# Substitutions in a minibinder against a DUF4440 protein

A glycine sits in a surface helix of the target, a DUF4440 domain-containing protein from Burkholderiaceae. Having no side chain, it leaves an open stretch of backbone, with a small nonpolar patch and a cluster of aspartates elsewhere in the site. A 92-residue helical minibinder faces this surface.

Target sequence: MNSIVNQVRELEESRWSAMISSDIDRLDILLNDRLSWVHSSGHYDGKTEFLGRMASGKVTYLSIEHSSDARAHGDKTVVVTGLAKMRVLADGREHELKNRYTNVWVNEGGVWQMVGWQSTPVGV

Starting binder sequence: MFETKEEAKEYARKFAKFLKYMFLYYEANGPKGEESKKFIKQVRELIKFVENDLGEEYVKDVKKYLPESDDFKKNAIKIKKLLKELIKKLEQ

This is the structural model for those sequences.
Amino acid sequence: MNSIVNQVRELEESRWSAMISSDIDRLDILLNDRLSWVHSSGHYDGKTEFLGRMASGKVTYLSIEHSSDARAHGDKTVVVTGLAKMRVLADGREHELKNRYTNVWVNEGGVWQMVGWQSTPVGV
Amino acid sequence: MFETKEEAKEYARKFAKFLKYMFLYYEANGPKGEESKKFIKQVRELIKFVENDLGEEYVKDVKKYLPESDDFKKNAIKIKKLLKELIKKLEQ
């Protein structure tokens, strides 16, 4: 139980680092093909759209500060909740975001991947 | 310094994956302005890098898919095949 939480915490750090460095290859490994990423605006991205905006330069994650808690639900699911402060360049404009979030990691065939992300803006 | 060819292969894989997702974005949304020309130039640069740094064996089966113009729509099927097959080789 605690070991899968620690595994997912390490994968979460890898995902954050990959977002900041625009490491599409690493994100391709970490994100499930059926990913649902709901942005704090309410806009929905699947994996292709999320990574495509990053690869095409439409979105760049400049900095991310985060804190989180992770909880296992059985041996195949970990739910992560947290707070993230991000500086994001989108369409040539810099935005500062502060979001509470929930994301979900599942183990399929021995591989942990993130399948869902939902965030809600909080006061700045 | 220990695995210079392995470092080149890792770079090529990251570059190819970057272009794969850029392709998928342009396939869905259509490239704007100079984006088609710039993207296709990057596809050609990837193939040149792989041939020079990894060897002809990595590119021989995908060179037939190299775009012959800068028009994304005309070359989309070829580019998709090129990136799929190249990524497969780079992941072996």

All structures and binding effects here are computed predictions, not experimental findings. Each mutant is made from the working design, the best binder so far, and compared with it. Substitutions are always in the binder.

## Phe18 to Tyr and Leu24 to Ile

Applied to the working design, Phe18 to Tyr with Leu24 to Ile is predicted to strongly disfavor binding. In the binder's first helix, Phe18 rests against target Ile24 and Ala55, and Leu24 against target Thr48. The mutant cannot be placed reliably. A hydroxyl may suit the nonpolar patch poorly, but either substitution could be responsible.

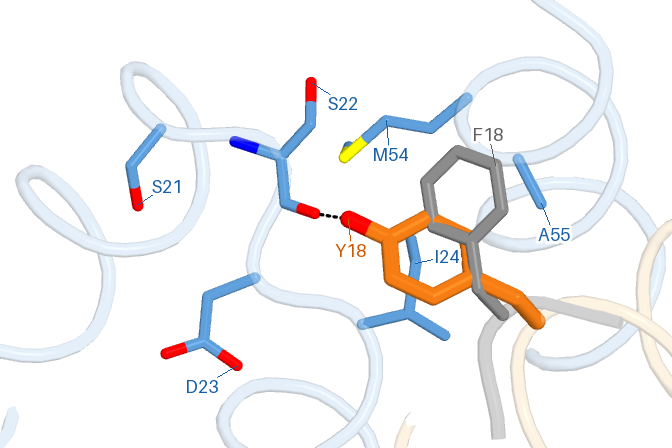
Phe18 to Tyr near target Ile24 and Ala55, with the old side chain gray, the new one orange and target residues blue. In every panel, a dashed line is a polar contact in that particular model; the description keeps to bonds found in a majority of the models.

## Lys17 to Ala and Leu24 to Ala

Lys17 to Ala with Leu24 to Ala makes the modelled interaction neither stronger nor weaker. Position 17 loses its salt bridges to target Asp25 and Asp28 but touches target Ile24 and Asp25, while Ala24 only grazes target Thr48. Binder Arg13 also loses its bridge. A new one, from binder Lys20 to target Asp28, may compensate. Neither alanine is kept.

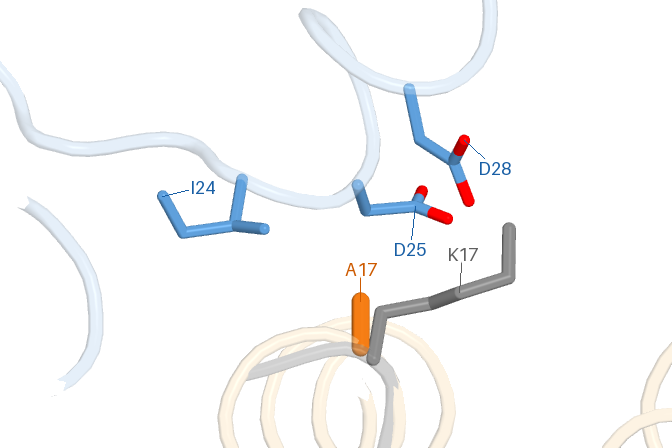
Lys17 to Ala beside target Ile24, Asp25 and Asp28.

## Arg13 to Ser and Glu35 to Asn

Arg13 to Ser with Glu35 to Asn leaves the binder's predicted hold far looser. Arg13 pairs with target Asp25, and Glu35, in the second helix, with target Lys58. Short, neutral replacements cannot form these salt bridges, which may be why no dependable binding arrangement emerges.

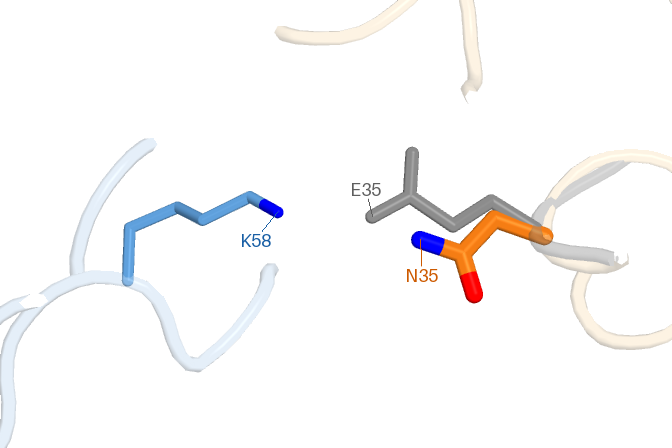
Glu35 to Asn near target Lys58, overlaid on the working design's pose.

## Lys17 to Tyr

Given Lys17 to Tyr, the model expects essentially unaltered binding. The ring lies against target Asp25 and Asp28 in place of lysine's salt bridges, and binder Lys14 stops leaning on target Asp25. Packing seems roughly to repay the lost charge pairing. The working design keeps Lys17.

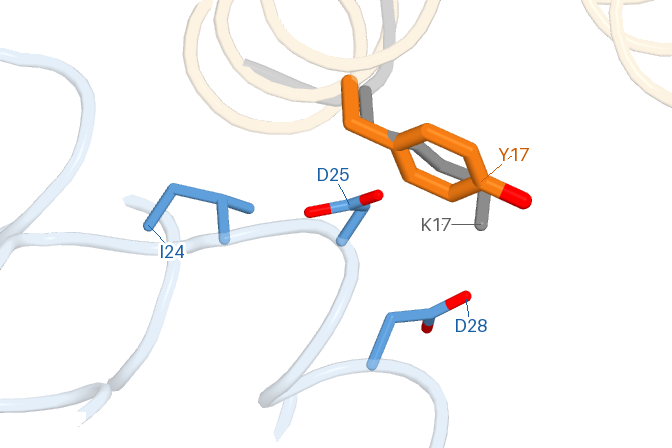
Lys17 to Tyr beside target Ile24, Asp25 and Asp28.

## Leu24 to Ile

The Leu24 to Ile mutant shows a loss in predicted affinity. Both side chains touch target Thr48, so the contacts do not explain it. Since alanine is tolerated here alongside Lys17 to Ala, the trouble may be isoleucine's branching close to the helix backbone.

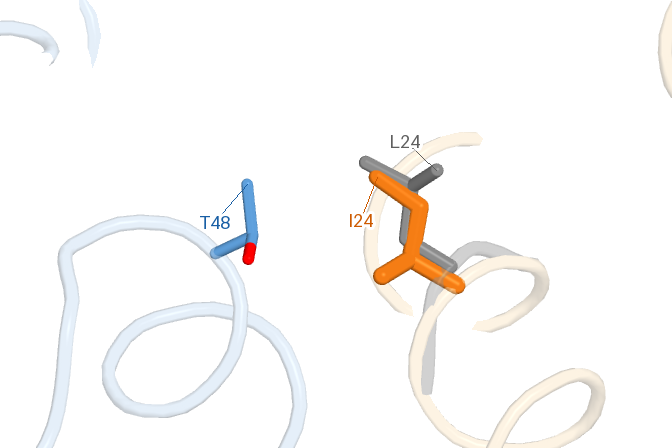
Leu24 to Ile against target Thr48.

## Phe18 to Gly and Glu35 to Asp

Set against Phe18 to Gly with Glu35 to Asp, the working design remains the better predicted binder. Gly18 hardly reaches target Ile24 and Ala55, while Asp35 still pairs with target Lys58. Binder Asn29 gains a hydrogen bond to target Glu49, and binder Tyr25 leaves target Ser56. Lost nonpolar packing and the shorter acid could each contribute.

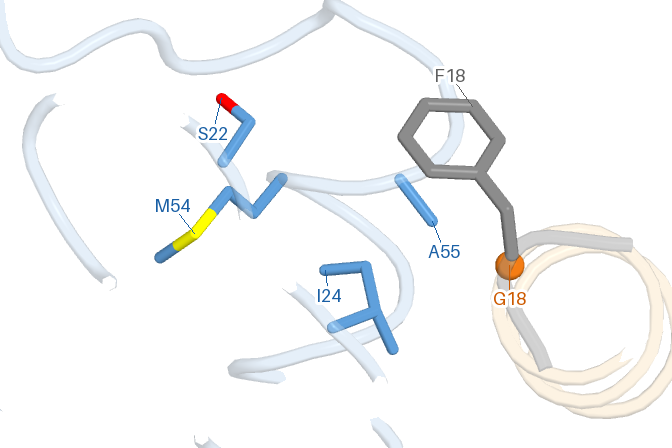
Phe18 to Gly near target Ile24, Met54 and Ala55.

## Lys80 to Arg

Lys80 to Arg strongly disfavors binding in the model. Neither side chain, in the fourth helix, makes lasting contact with the target. Yet binder Arg13 and Lys14 lose their bridges to target Asp25 and Asp23, and binder Lys17 no longer packs against that Asp25. The contacts do not show how the effect travels so far.

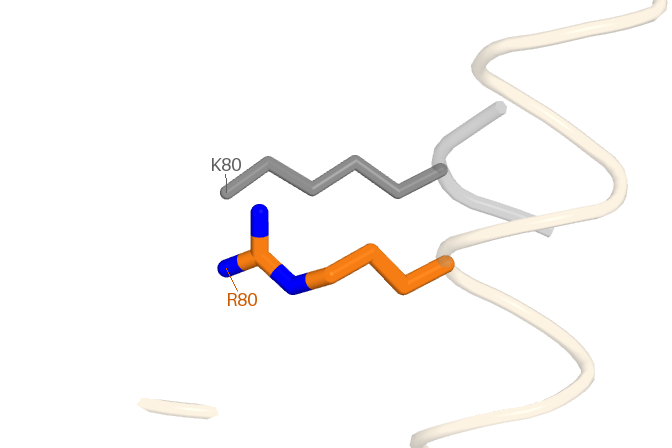
Lys80 to Arg, with no target residue close enough to draw.

## Lys17 to Asn and Tyr25 to Ser

Relative to the working design, Lys17 to Asn with Tyr25 to Ser makes the predicted interaction much weaker. Tyr25 covers the target's open glycine, Gly52, along with Arg53, Ser56 and Lys58. Serine is probably too small for that surface, and asparagine lacks the charge that pairs Lys17 with the target aspartates. The mutant's placement is uncertain.

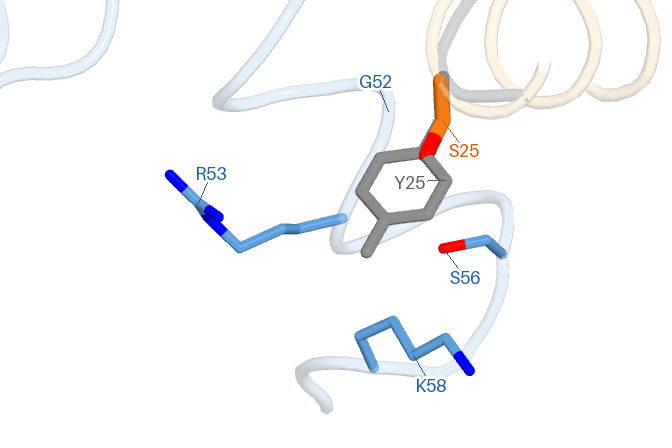
Tyr25 to Ser near target Gly52, Arg53, Ser56 and Lys58, overlaid on the working design's pose.

## Lys17 to Asn and Tyr25 to Arg

Lys17 to Asn with Tyr25 to Arg leaves the modelled hold much looser. Again there is no trustworthy complex to inspect. Arginine is large, but would bring positive charge toward target Arg53 and Lys58. Its effect cannot be separated here from the loss of Lys17's salt bridges.

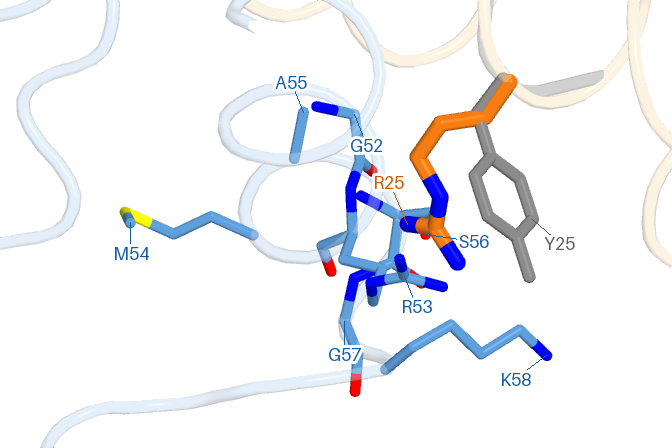
Tyr25 to Arg near target Gly52, Arg53 and Lys58, overlaid on the working design's pose.

## Glu35 to Asp

Given Glu35 to Asp, the model expects diminished binding. The bridge to target Lys58 survives, though binder Lys17 loses its packing against target Asp25. Aspartate is one methylene shorter and may pair less comfortably. This substitution could therefore explain at least part of the earlier loss alongside Phe18 to Gly.

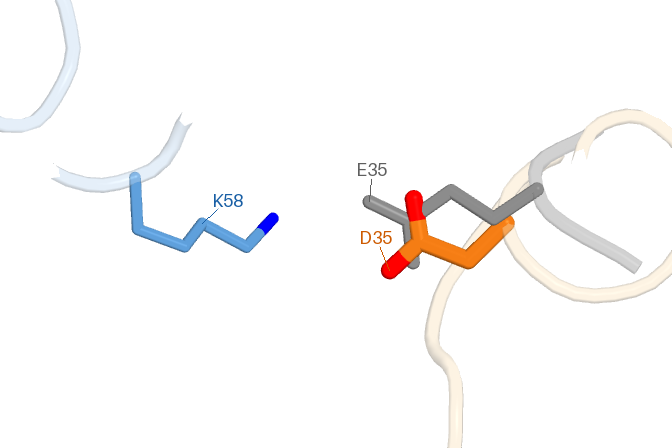
Glu35 to Asp beside target Lys58.

## Tyr21 to Glu and Tyr25 to Asp

Tyr21 to Glu with Tyr25 to Asp brings a large loss in computed affinity. Tyr21 sits among target Ile24, Asp28, Thr48 and Leu51, hydrogen-bonding to Asp28. The mutant finds no convincing position, plausibly because two broad rings are gone and Glu21 would face a like charge.

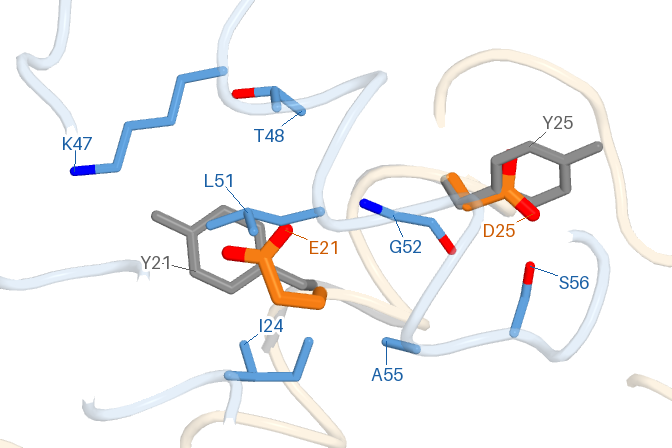
Tyr21 to Glu and Tyr25 to Asp near target Ile24, Thr48, Leu51 and Gly52, overlaid on the working design's pose.

## Tyr25 to His

Set against Tyr25 to His, the working design is predicted to be by far the better binder. Changing only the ring over target Gly52 is enough to make the complex uncertain. Histidine is aromatic too, but apparently too small or too polar to stand in for tyrosine.

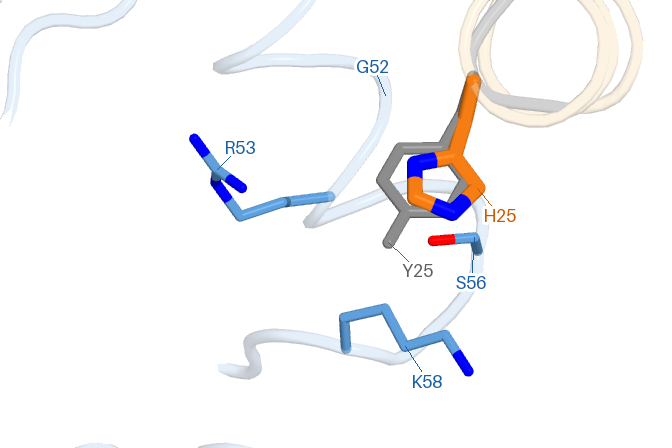
Tyr25 to His near target Gly52, Arg53, Ser56 and Lys58, overlaid on the working design's pose.

## Arg13 to Asn

Applied to the working design, Arg13 to Asn is predicted to disfavor binding. The salt bridge to target Asp25 gives way to a glancing contact, suggesting that this acidic edge rewards reach and positive charge.

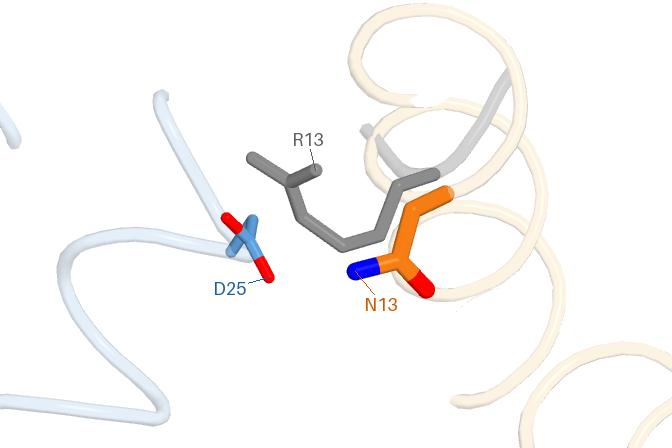
Arg13 to Asn beside target Asp25.

## Phe18 to Ile and Met22 to Ala

Phe18 to Ile with Met22 to Ala makes the predicted interaction stronger, and this mutant becomes the working design. Ile18 retains the contacts with target Ile24 and Ala55. Ala22 still meets target Ala55 but gives up methionine's contact with target Ser56. Smaller nonpolar side chains may let the helix settle better, though neither substitution can be credited alone.

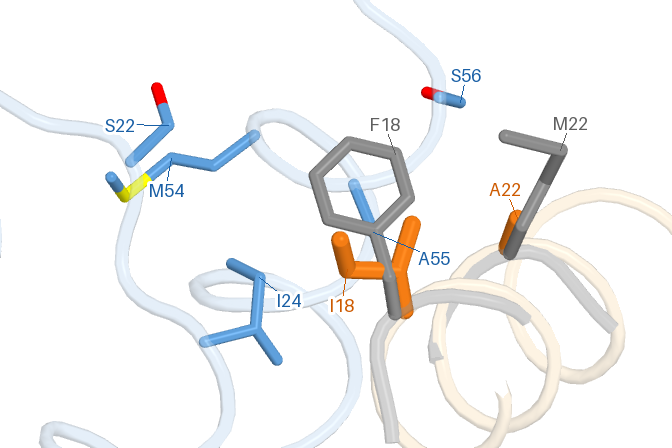
Phe18 to Ile and Met22 to Ala near target Ile24, Ala55 and Ser56.

## Arg13 to Met and Glu35 to Gln

Arg13 to Met with Glu35 to Gln leaves the computed hold looser. Met13 only brushes target Asp25, and Gln35 lets go of target Lys58. Binder Lys17 gains packing against target Asp28, while binder Ile18 loses target Ala55. Both replacements are fairly long but neutral, which points to the missing charges.

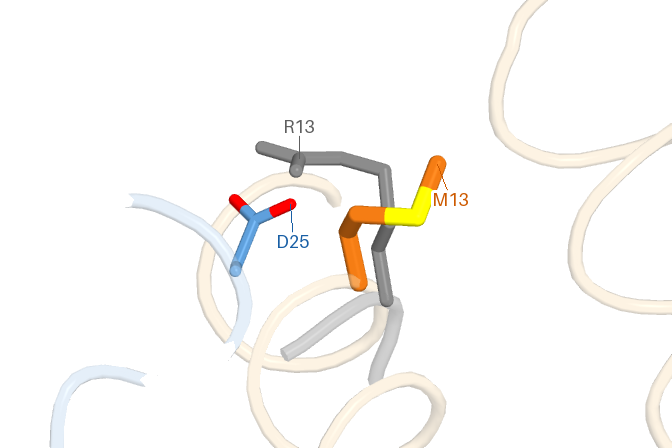
Arg13 to Met beside target Asp25.

## Ala22 to Leu and Tyr25 to Ser

Given Ala22 to Leu with Tyr25 to Ser, the model expects greatly diminished binding. Leu22 reaches target Ser56 as well as Ala55, but Ser25 keeps none of tyrosine's contacts. Binder Tyr26 loses target Ser56, and binder Glu35 its bridge to target Lys58. Bulk at position 22 apparently cannot replace the ring.

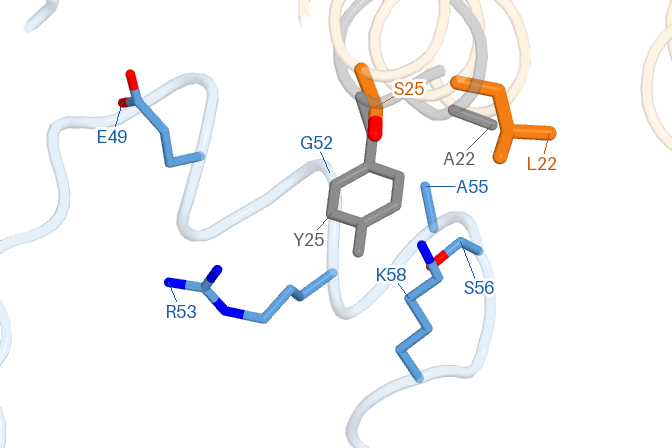
Ala22 to Leu and Tyr25 to Ser near target Gly52, Ala55, Ser56 and Lys58.

## Val62 to Ala

The Val62 to Ala mutant shows no appreciable change in predicted affinity. Neither residue, in the third helix, engages the target steadily, and the fold seems to tolerate the smaller one. Val62 stays.

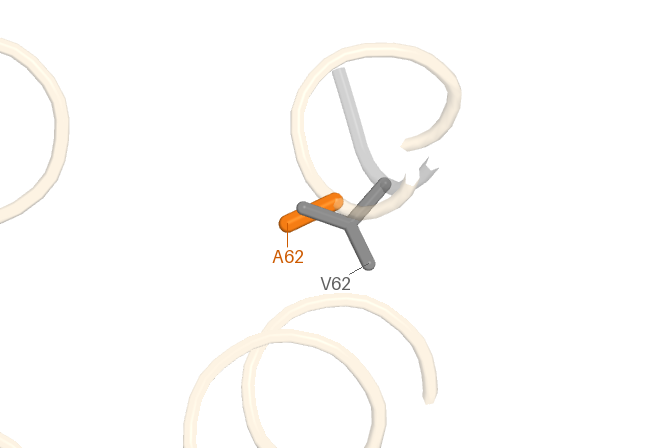
Val62 to Ala, with no target residue near enough to show.

## Tyr25 to Arg

Set against Tyr25 to Arg, the working design is expected to bind far better. With the ring over target Gly52 replaced, the model cannot place the binder reliably. This time arginine is the only change, supporting the idea that a flexible cation suits the surface by target Arg53 and Lys58 poorly.

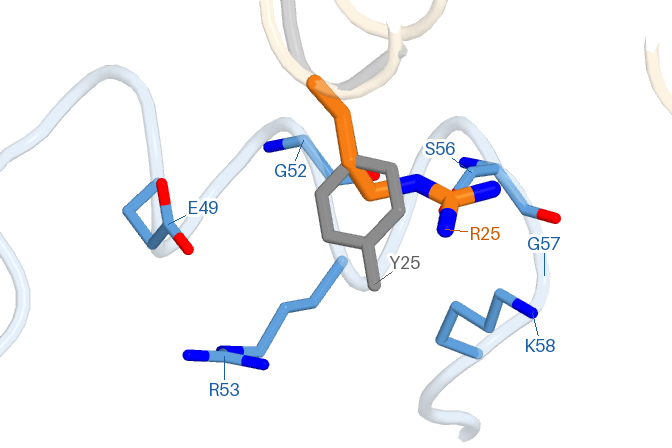
Tyr25 to Arg near target Glu49, Gly52, Arg53 and Lys58, overlaid on the working design's pose.

## Lys17 to Tyr, alongside Ile18 and Ala22

Applied to the working design, Lys17 to Tyr is predicted to favor binding and is kept. Lysine's salt bridges go, and the ring lies across target Ile24, Asp25 and Asp28. The Ile24 contact is absent from the earlier, neutral Lys17 to Tyr mutant, so the smaller residues at 18 and 22 may help the ring reach it.

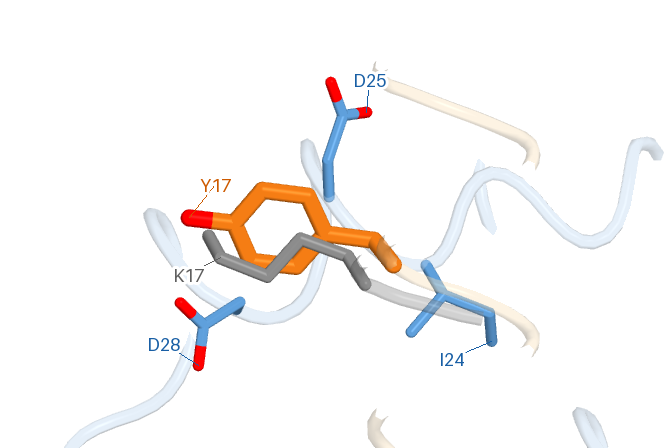
Lys17 to Tyr against target Ile24, Asp25 and Asp28.

## What this target wants

The best design carries Lys17 to Tyr, Phe18 to Ile and Met22 to Ala. It is predicted to bind far better than the start, with a confidently modelled interface.

Final binder sequence: MFETKEEAKEYARKFAYILKYAFLYYEANGPKGEESKKFIKQVRELIKFVENDLGEEYVKDVKKYLPESDDFKKNAIKIKKLLKELIKKLEQ

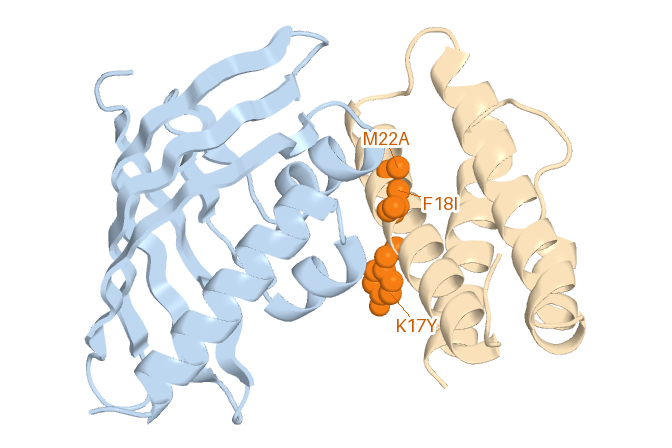
The final complex, with the target pale blue, the binder pale orange and the changed side chains as orange spheres.

The predictions favor an interface carried by the binder's first helix. Tyr25, over target Gly52, has the clearest support: histidine and arginine each fare far worse, as do the double mutants containing serine or aspartate. Tyr21 packs broadly and hydrogen-bonds to target Asp28, though it is never changed alone.

Around target Ile24 and Ala55, the model prefers compact nonpolar Ile18 and Ala22 as a pair, and in their company Tyr17 over lysine. At the edges it favors long, charged side chains: Arg13 for target Asp25 and Glu35 for target Lys58. Binder Lys14, never varied, adds bridges to target Asp23 and Asp25.

The predictions argue against replacing Tyr25, shortening or neutralizing the charged residues at 13 and 35, and two conservative-looking substitutions, Leu24 to Ile and Lys80 to Arg.